User: The target is 7,8-dihydroneopterin aldolase, a folate-pathway enzyme, from a Chthoniobacterales bacterium. The binder is a nanobody.

Target, possibly one domain of the protein: MSHPAEIGDAIHIQDLELAGRVGVPDEERAKPQRLTLSITIWPSGGFRQLDDELGKTVNYAEVCREVKHFVSGRTDRLIETLAEEIAAELLRRFPIAQVRLELRKFVLPDAKHVAVRITRPPAKK

Starting nanobody: QVQLQESGGGLVQAGGSLRLSCAVSGITFSDYFFYWYRQAPGKQRELVAIIFSDGFTIYADSAKGRFTISRDNTKNTVYLQMDNLKPEDTAVYYCNAEDGPDDYWGQGTQVTVSS

The two are predicted to dock like this:
Amino acid sequence: MSHPAEIGDAIHIQDLELAGRVGVPDEERAKPQRLTLSITIWPSGGFRQLDDELGKTVNYAEVCREVKHFVSGRTDRLIETLAEEIAAELLRRFPIAQVRLELRKFVLPDAKHVAVRITRPPAKK
Amino acid sequence: QVQLQESGGGLVQAGGSLRLSCAVSGITFSDYFFYWYRQAPGKQRELVAIIFSDGFTIYADSAKGRFTISRDNTKNTVYLQMDNLKPEDTAVYYCNAEDGPDDYWGQGTQVTVSS
């Protein structure tokens, strides 16, 4: 469980717009659909030792660019799978200790969105 | 009612350029992603380019380096600048708008590239 003090320095990106071919029916994957992704990043080194140098932290503009391109190149059936792959890609590409994602899909006519939320690596028990 | 009206197609020699336009009405233009698709005779419709509501762009491999998608939110118009055209770019080009459950298409404009 988390300590009562600050749990760790984080960068938050709210509702990043994406275009992705995702869905169980083949026709849904044939065409990109709008998605949004909120991302919370806990950098490996935190904020205390950055020396005001971009190279010592996670470049959130680059994260946004890379995620937009990564998603646009995929054809996953499930948004759960897409979220898993985004998390894995971010952990591979950037010095991130932990990432939390909320991926939203708007295809349902009777709901504002459906969303999946994941944290990777998973929180400890 | 939503309307997407493509224009700017025509006949052009290989190596030439064309600029397609898509005039949009009946939606809040700034809220939408816009797409260019194309369909050659006997082939499936394929994505050419995406422009996000924030202006971010993504291109199909066949279009990279030669085509530029853009938008003008004051004129409610989407553009596709096509340079160094090749005979394989011959197709009907379609403008498309998407916002989750809403999916709107233009009638298409023919582009013919002669060798």

What is the site like?

Advisor: It spans target strands (Glu17, Leu18, Ala19, Gln33, Arg34), loops (Arg21, Lys31, Pro32, Phe106) and a helical face (Arg65, Lys68, His69, Ser72). Numbering runs sequentially along each chain, without an antibody scheme. All structures and outcomes here are computed, not measured.

User: Binder Asp102, in CDR3, has no steady target contact. Is the effect of Asp102→Arg on affinity positive, negative, or null?

Advisor: Positive, in the prediction, so this variant becomes the running best. Arg102 makes no steady contact either, but neighbouring Pro101 now rests on target Pro109. The charge reversal may act indirectly, through the loop's shape.

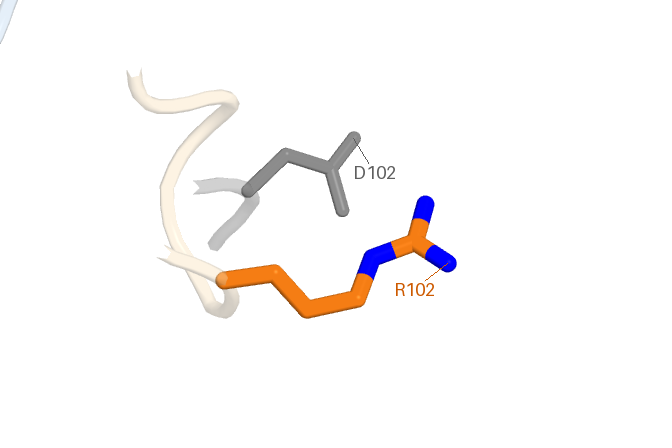
Asp102→Arg, with no target residue close enough to draw; close-ups show the old side chain gray, the new one orange and target residues blue. Only one of the repeated predictions is pictured each time, with dashes for its possible hydrogen bonds; only those that persist from model to model count as bonds in the text.

User: Tyr35, in CDR1, lies against target Pro32. Tyr35→Phe: good idea or bad idea for binding?

Advisor: Bad idea; predicted binding drops sharply. Phe35 still meets Pro32, but binder Ile50, Phe52 and Pro101 lose target Pro32, Ala19 and Pro109, respectively. The missing hydroxyl perhaps helps seat the surrounding residues.

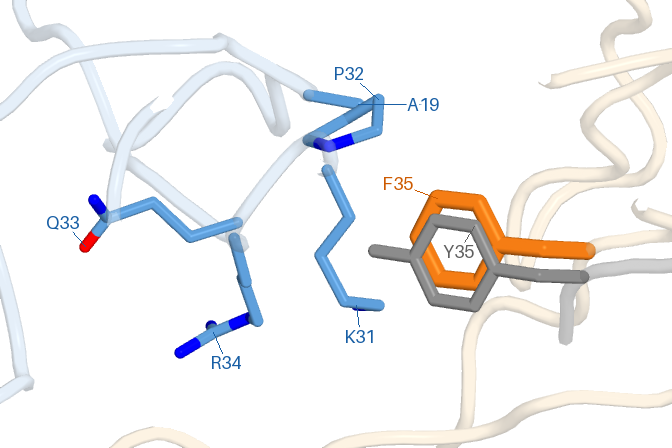
Tyr35→Phe beside target Ala19, Lys31 and Pro32.

User: Phe52, in CDR2, covers target Glu17, Leu18, Ala19 and Lys68. True or false: Phe52→Leu weakens binding.

Advisor: True, it is predicted to be weaker. Leu52 misses Ala19. Binder Tyr35 gains a hydrogen bond to Pro32's backbone, but Ser53 loses its bond to target Glu17 and Pro101 leaves target Pro109. In these surroundings, those losses seem to outweigh the gain.

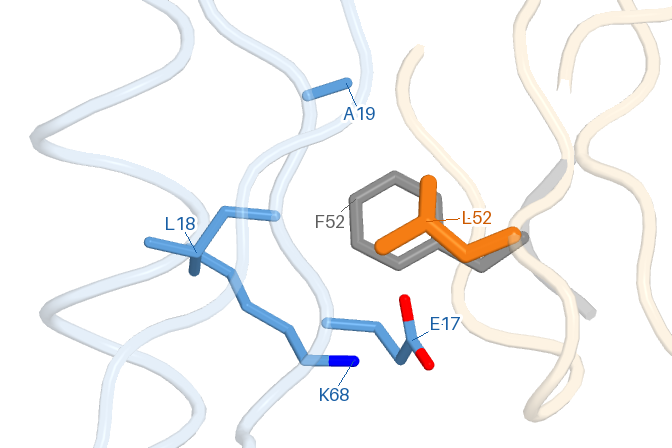
Phe52→Leu with target Glu17, Leu18, Ala19 and Lys68.

User: CDR1's Phe33 touches target Glu17, Leu18, Ala19 and Arg34, and CDR2's Phe56 touches target Lys68 and His69. Does Phe33→Glu/Phe56→Asn make a better or a worse binder?

Advisor: A much worse one, as modelled, with no reliable placement on the target. Both replacements trade a packing ring for a polar group, and Glu33 could repel target Glu17, but their effects can't be separated.

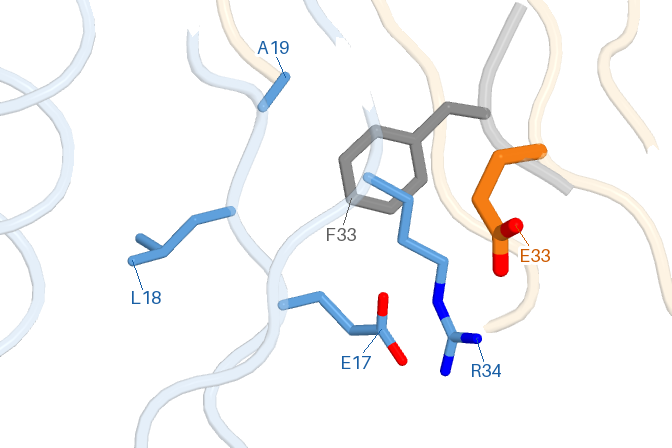
Phe33→Glu near target Glu17, Leu18, Ala19 and Arg34.

User: Phe33 still has those contacts, while CDR3's Asp99, initially salt-bridged to target Arg34, has no steady partner in the running best. Is Phe33→Ile/Asp99→Asn positive, negative, or null?

Advisor: Positive, by prediction, and both replacements join the running best. Ile33 contacts Glu17 and Arg34, which Asn99 only grazes. Binder Ser53 adds a backbone hydrogen bond to Glu17, and Glu98 settles against Arg34. Meanwhile, binder Phe52 and Asp54 lose target Lys68, and Ile50 loses target Pro32. A smaller residue 33 may let the strand sit closer, though neither replacement can take sole credit.

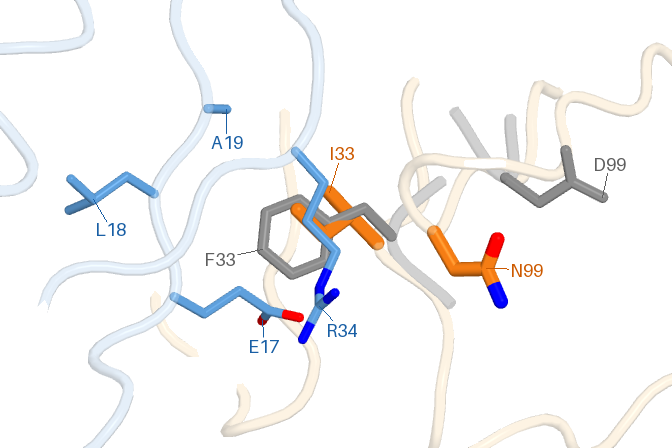
Phe33→Ile/Asp99→Asn with target Glu17, Leu18, Ala19 and Arg34.

User: Gly100, in CDR3, just brushes target Arg34 and Phe106. Gly100→Arg: good idea or bad?

Advisor: Bad; expected binding falls steeply. Arg100 forms a salt bridge with target Glu28 and leans on Gln33, and binder Asn99 engages Arg34, while Ile58 leaves target Ser72. The contacts hardly explain so large a drop; the loop may need glycine's flexibility.

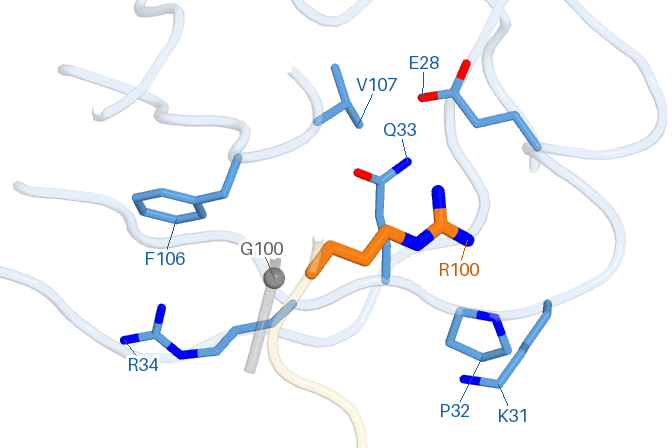
Gly100→Arg among target Glu28, Gln33, Arg34 and Phe106.

User: Phe52 now touches target Glu17, Leu18 and Ala19. True or false: on this running best, Phe52→Leu weakens binding.

Advisor: False, predicted binding strengthens, and Leu52 is carried forward. It leaves the strand for target Lys68, binder Asp54 regains its salt bridge to that lysine, and Ile50 reaches Ala19. The same replacement hurt earlier, so its value apparently depends on Ile33, Asn99 or both.

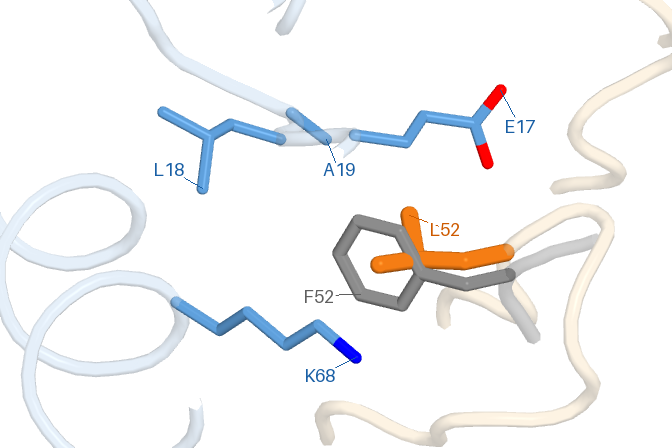
Phe52→Leu beside target Glu17, Leu18, Ala19 and Lys68.

User: CDR2's Ile50 sits on target Ala19 and Pro32. CDR3's Glu98 lies along target Gln33 and Arg34, hydrogen-bonding to Arg34's backbone. Is Ile50→Val/Glu98→Leu better or worse?

Advisor: Far worse, in the prediction, and no dependable pose emerges. Valine shortens a hydrophobic contact, and leucine's side chain cannot hydrogen-bond; either could be responsible.

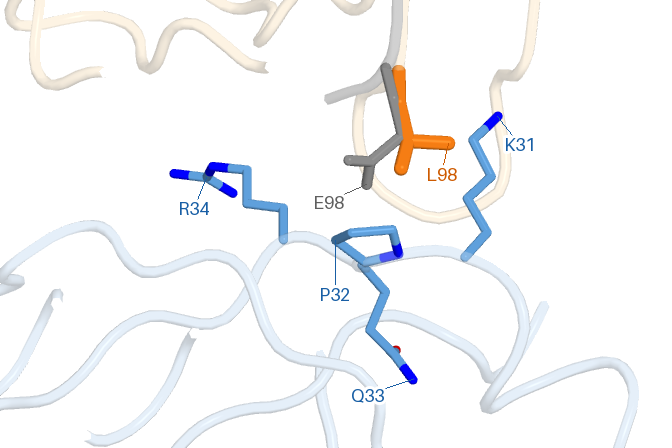
Glu98→Leu with target Lys31, Pro32, Gln33 and Arg34.

User: Phe56 now rests on target Arg65, Lys68 and His69, and CDR3's Asp103 forms a salt bridge with target Lys31. Is Phe56→Leu/Asp103→Pro positive, negative, or null?

Advisor: Strongly negative, as computed, leaving the binding geometry uncertain. A ring and a charge disappear together, and proline constrains the backbone, so this variant cannot apportion blame.

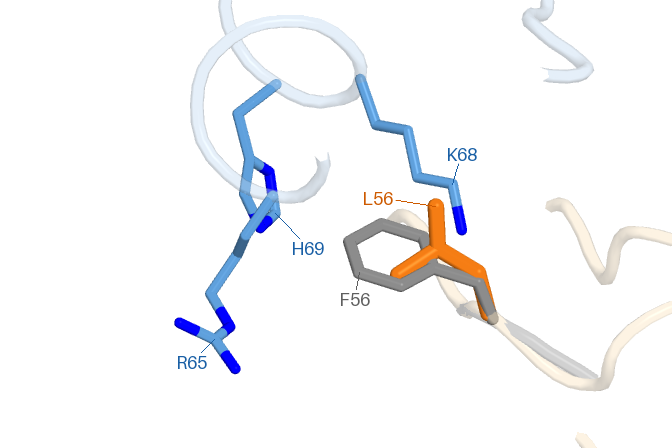
Phe56→Leu, overlaid on the earlier design's pose, with target Arg65, Lys68 and His69.

User: Take Glu98 alone, with its hold on target Gln33 and Arg34. Glu98→Asp: good idea or bad?

Advisor: Bad, with a large predicted loss. Asp98 pairs with target Lys31 instead, and binder Tyr35 gains a hydrogen bond to Pro32's backbone. Aspartate keeps the charge but is a carbon shorter, probably too short to reach Arg34's backbone.

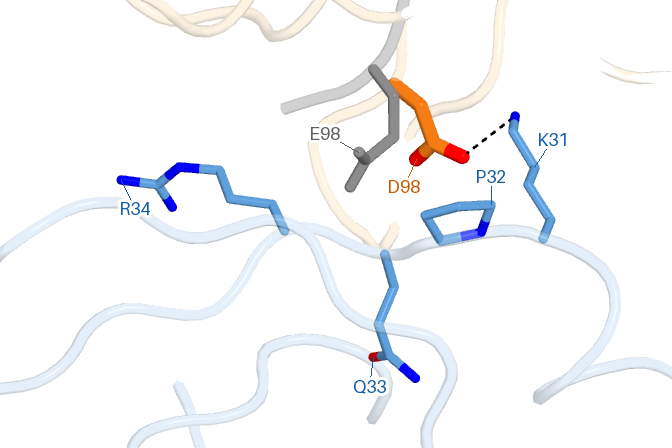
Glu98→Asp near target Lys31, Gln33 and Arg34.

User: Ile33 touches target Glu17 and Arg34. True or false: Ile33→Val weakens binding.

Advisor: True, it is modelled as much weaker. Val33 keeps Arg34 but loses Glu17, suggesting that isoleucine's extra carbon is needed to span them.

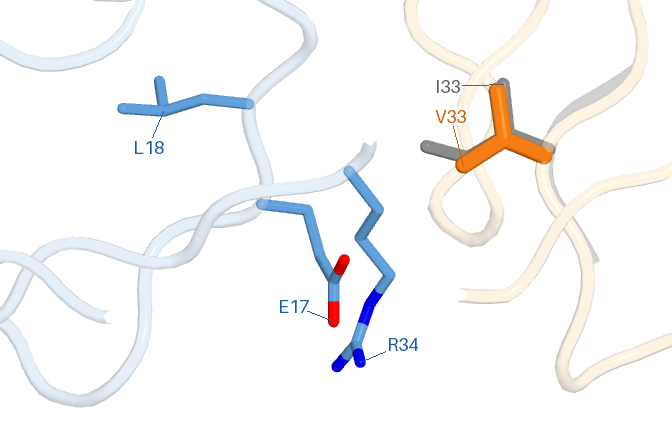
Ile33→Val with target Glu17, Leu18 and Arg34.

User: Tyr35 still lies against target Pro32. Does Tyr35→Trp give a better or a worse binder?

Advisor: A far worse one is predicted, with no trustworthy docking. Tryptophan may be too bulky. Since phenylalanine also fared badly, the position seems to need both tyrosine's size and its hydroxyl.

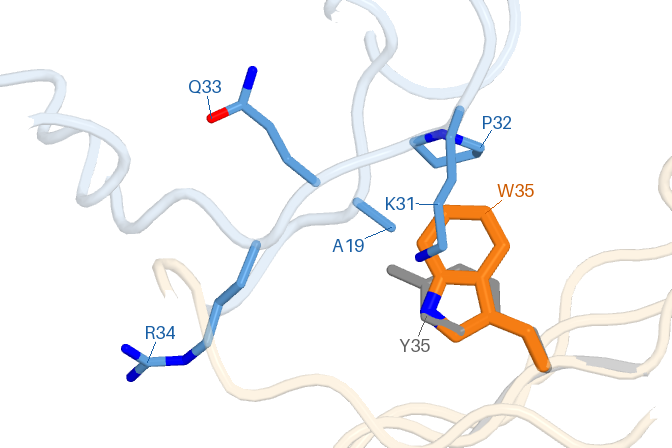
Tyr35→Trp, overlaid on the earlier design's pose, near target Ala19, Lys31 and Pro32.

User: Ile33 spans target Glu17 and Arg34. Is restoring the original residue, Ile33→Phe, positive, negative, or null?

Advisor: Strongly negative, by prediction. The ring regains target Leu18 and Ala19, but binder Ser53 no longer hydrogen-bonds to Glu17 through either side chain or backbone. Alongside Leu52 and Asn99, the extra packing appears to cost more than it brings.

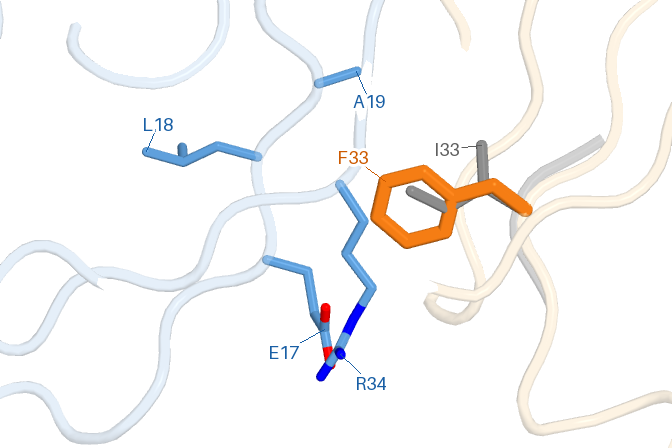
Ile33→Phe against target Glu17, Leu18, Ala19 and Arg34.

User: Glu98 runs along target Gln33 and bonds to Arg34's backbone. Glu98→Val: good idea or bad?

Advisor: Bad; computed binding drops heavily, and the complex has no convincing arrangement. Short, nonpolar valine presumably offers neither the reach nor the hydrogen bond.

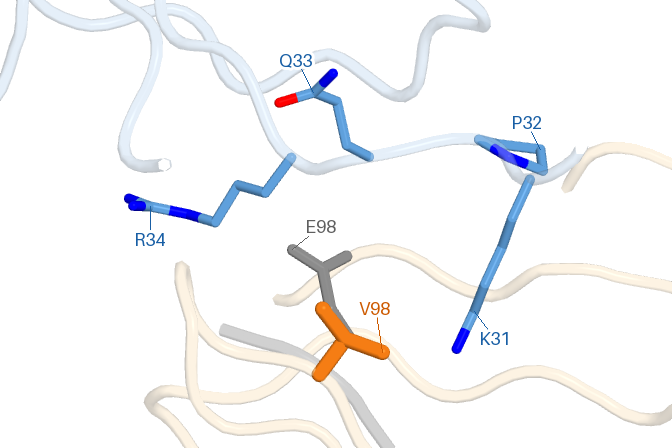
Glu98→Val beside target Pro32, Gln33 and Arg34.

User: Phe56 covers target Arg65, Lys68 and His69. True or false: Phe56→Leu by itself weakens binding.

Advisor: True, it is expected to be far weaker, and its position on the target is unresolved. This replacement therefore does harm even without Asp103→Pro. A flat aromatic ring likely suits the histidine and the long, positive side chains in a way leucine cannot.

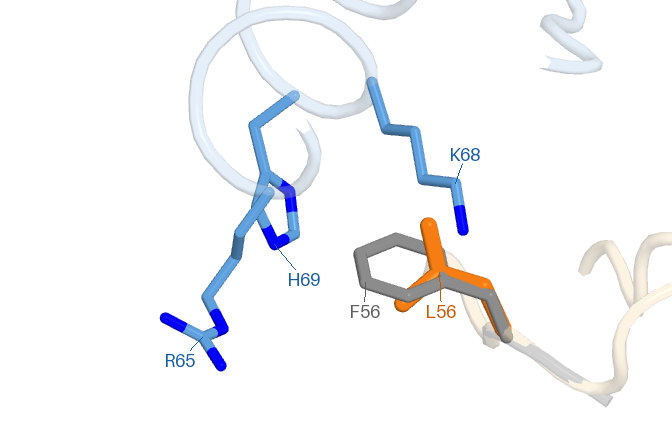
Phe56→Leu, overlaid on the earlier design's pose, beside target Arg65, Lys68 and His69.

User: With Ile33 against target Glu17 and Arg34, is Ile33→Trp better or worse?

Advisor: Much worse, as predicted, without a credible binding mode. Tryptophan probably crowds a spot where even phenylalanine now seems too large.

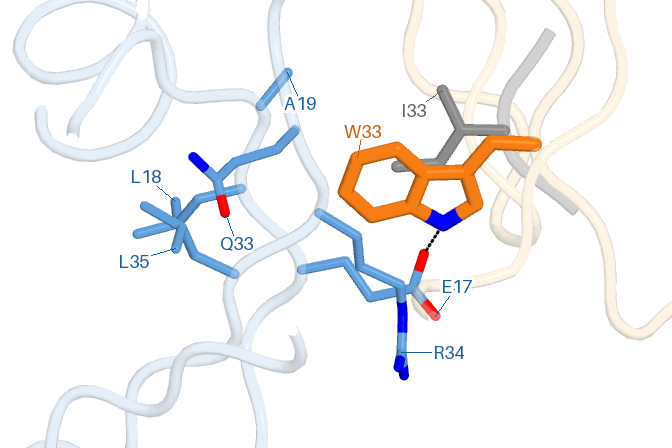
Ile33→Trp among target Glu17, Leu18, Ala19 and Arg34.

User: Asp103 pairs with target Lys31. Is Asp103→Glu positive, negative, or null?

Advisor: Null; predicted affinity is about the same, so the running best keeps Asp103. Glu103 preserves the salt bridge, and binder Asn99 adds a backbone hydrogen bond to target Arg34. The flexible lysine can probably accommodate either acid.

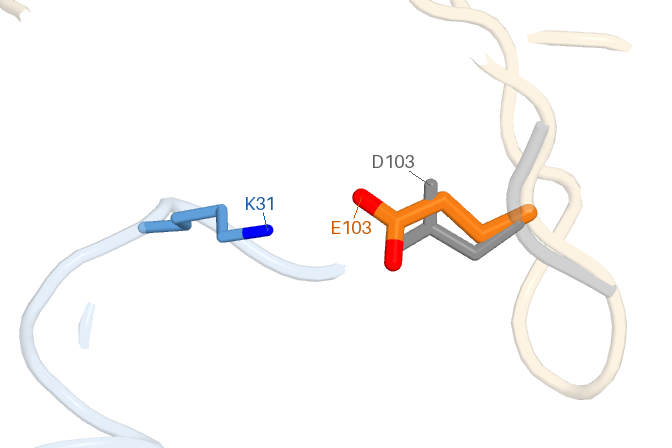
Asp103→Glu with target Lys31.

User: Glu98 holds target Gln33 and Arg34. Glu98→Phe: good idea or bad?

Advisor: Bad; modelled binding falls a long way, and no pose is well supported. Added hydrophobic bulk seemingly cannot replace glutamate's hydrogen bond.

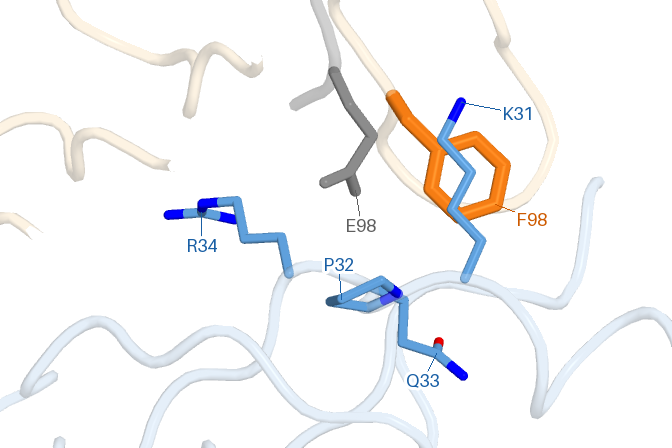
Glu98→Phe near target Lys31, Gln33 and Arg34.

User: In CDR2, Leu52 touches target Lys68, and Ile58 touches target Ser72. True or false: Leu52→Phe/Ile58→Glu weakens binding.

Advisor: True, it is predicted to be much weaker and cannot be placed with confidence. Phe52 undoes an earlier gain, and Glu58 puts a charge at a packing contact, but the share of each is unknown.

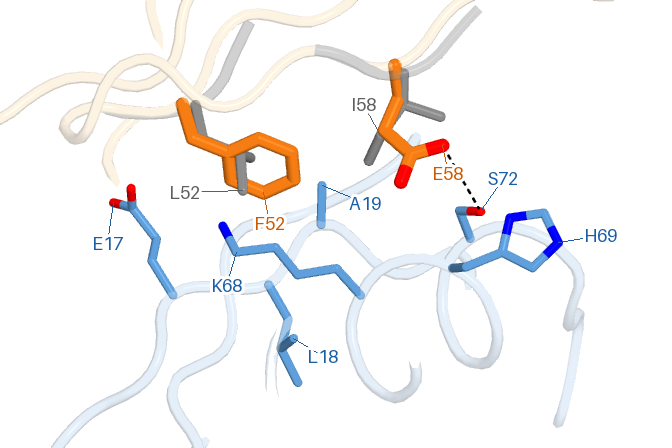
Leu52→Phe/Ile58→Glu with target Glu17, Ala19, Lys68, His69 and Ser72.

User: Which design comes out best overall?

Advisor: The one carrying Phe33→Ile/Phe52→Leu/Asp99→Asn/Asp102→Arg. It is predicted to bind far better than the start, though its modelled interface is only moderately certain.

Its sequence: QVQLQESGGGLVQAGGSLRLSCAVSGITFSDYIFYWYRQAPGKQRELVAIILSDGFTIYADSAKGRFTISRDNTKNTVYLQMDNLKPEDTAVYYCNAENGPRDYWGQGTQVTVSS

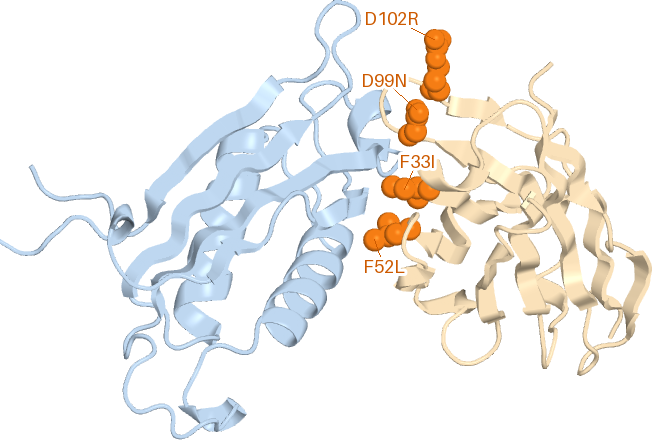
The whole final complex, with the target pale blue, the binder pale orange and side chains that differ from the start as orange spheres.

User: What does this target want from a binder?

Advisor: Along the target strands, the predictions favor a close fit: isoleucine at binder position 33 between Glu17 and Arg34, Ser53 hydrogen-bonding to Glu17, and a full-length glutamate at 98 reaching Arg34's backbone. Binder Tyr35 and Ile50 cover target Pro32.

On the helix, they favor aromatic Phe56, with Asp54 paired to target Lys68 and Ile58 against Ser72. Leucine is preferred at 52, but only with Ile33 and Asn99 in place.

Target Lys31 takes either acid at binder position 103, and is also held by Asn96 and framework Tyr37 and Trp105, which go untested. Arg102 is favored despite lacking a steady contact.

The predictions argue against shrinking or enlarging Ile33, swapping Tyr35 for another aromatic, shortening Glu98 or making it hydrophobic, removing Phe56's ring, and putting arginine at Gly100. New contacts are no guarantee of a gain, especially when existing hydrogen bonds are lost.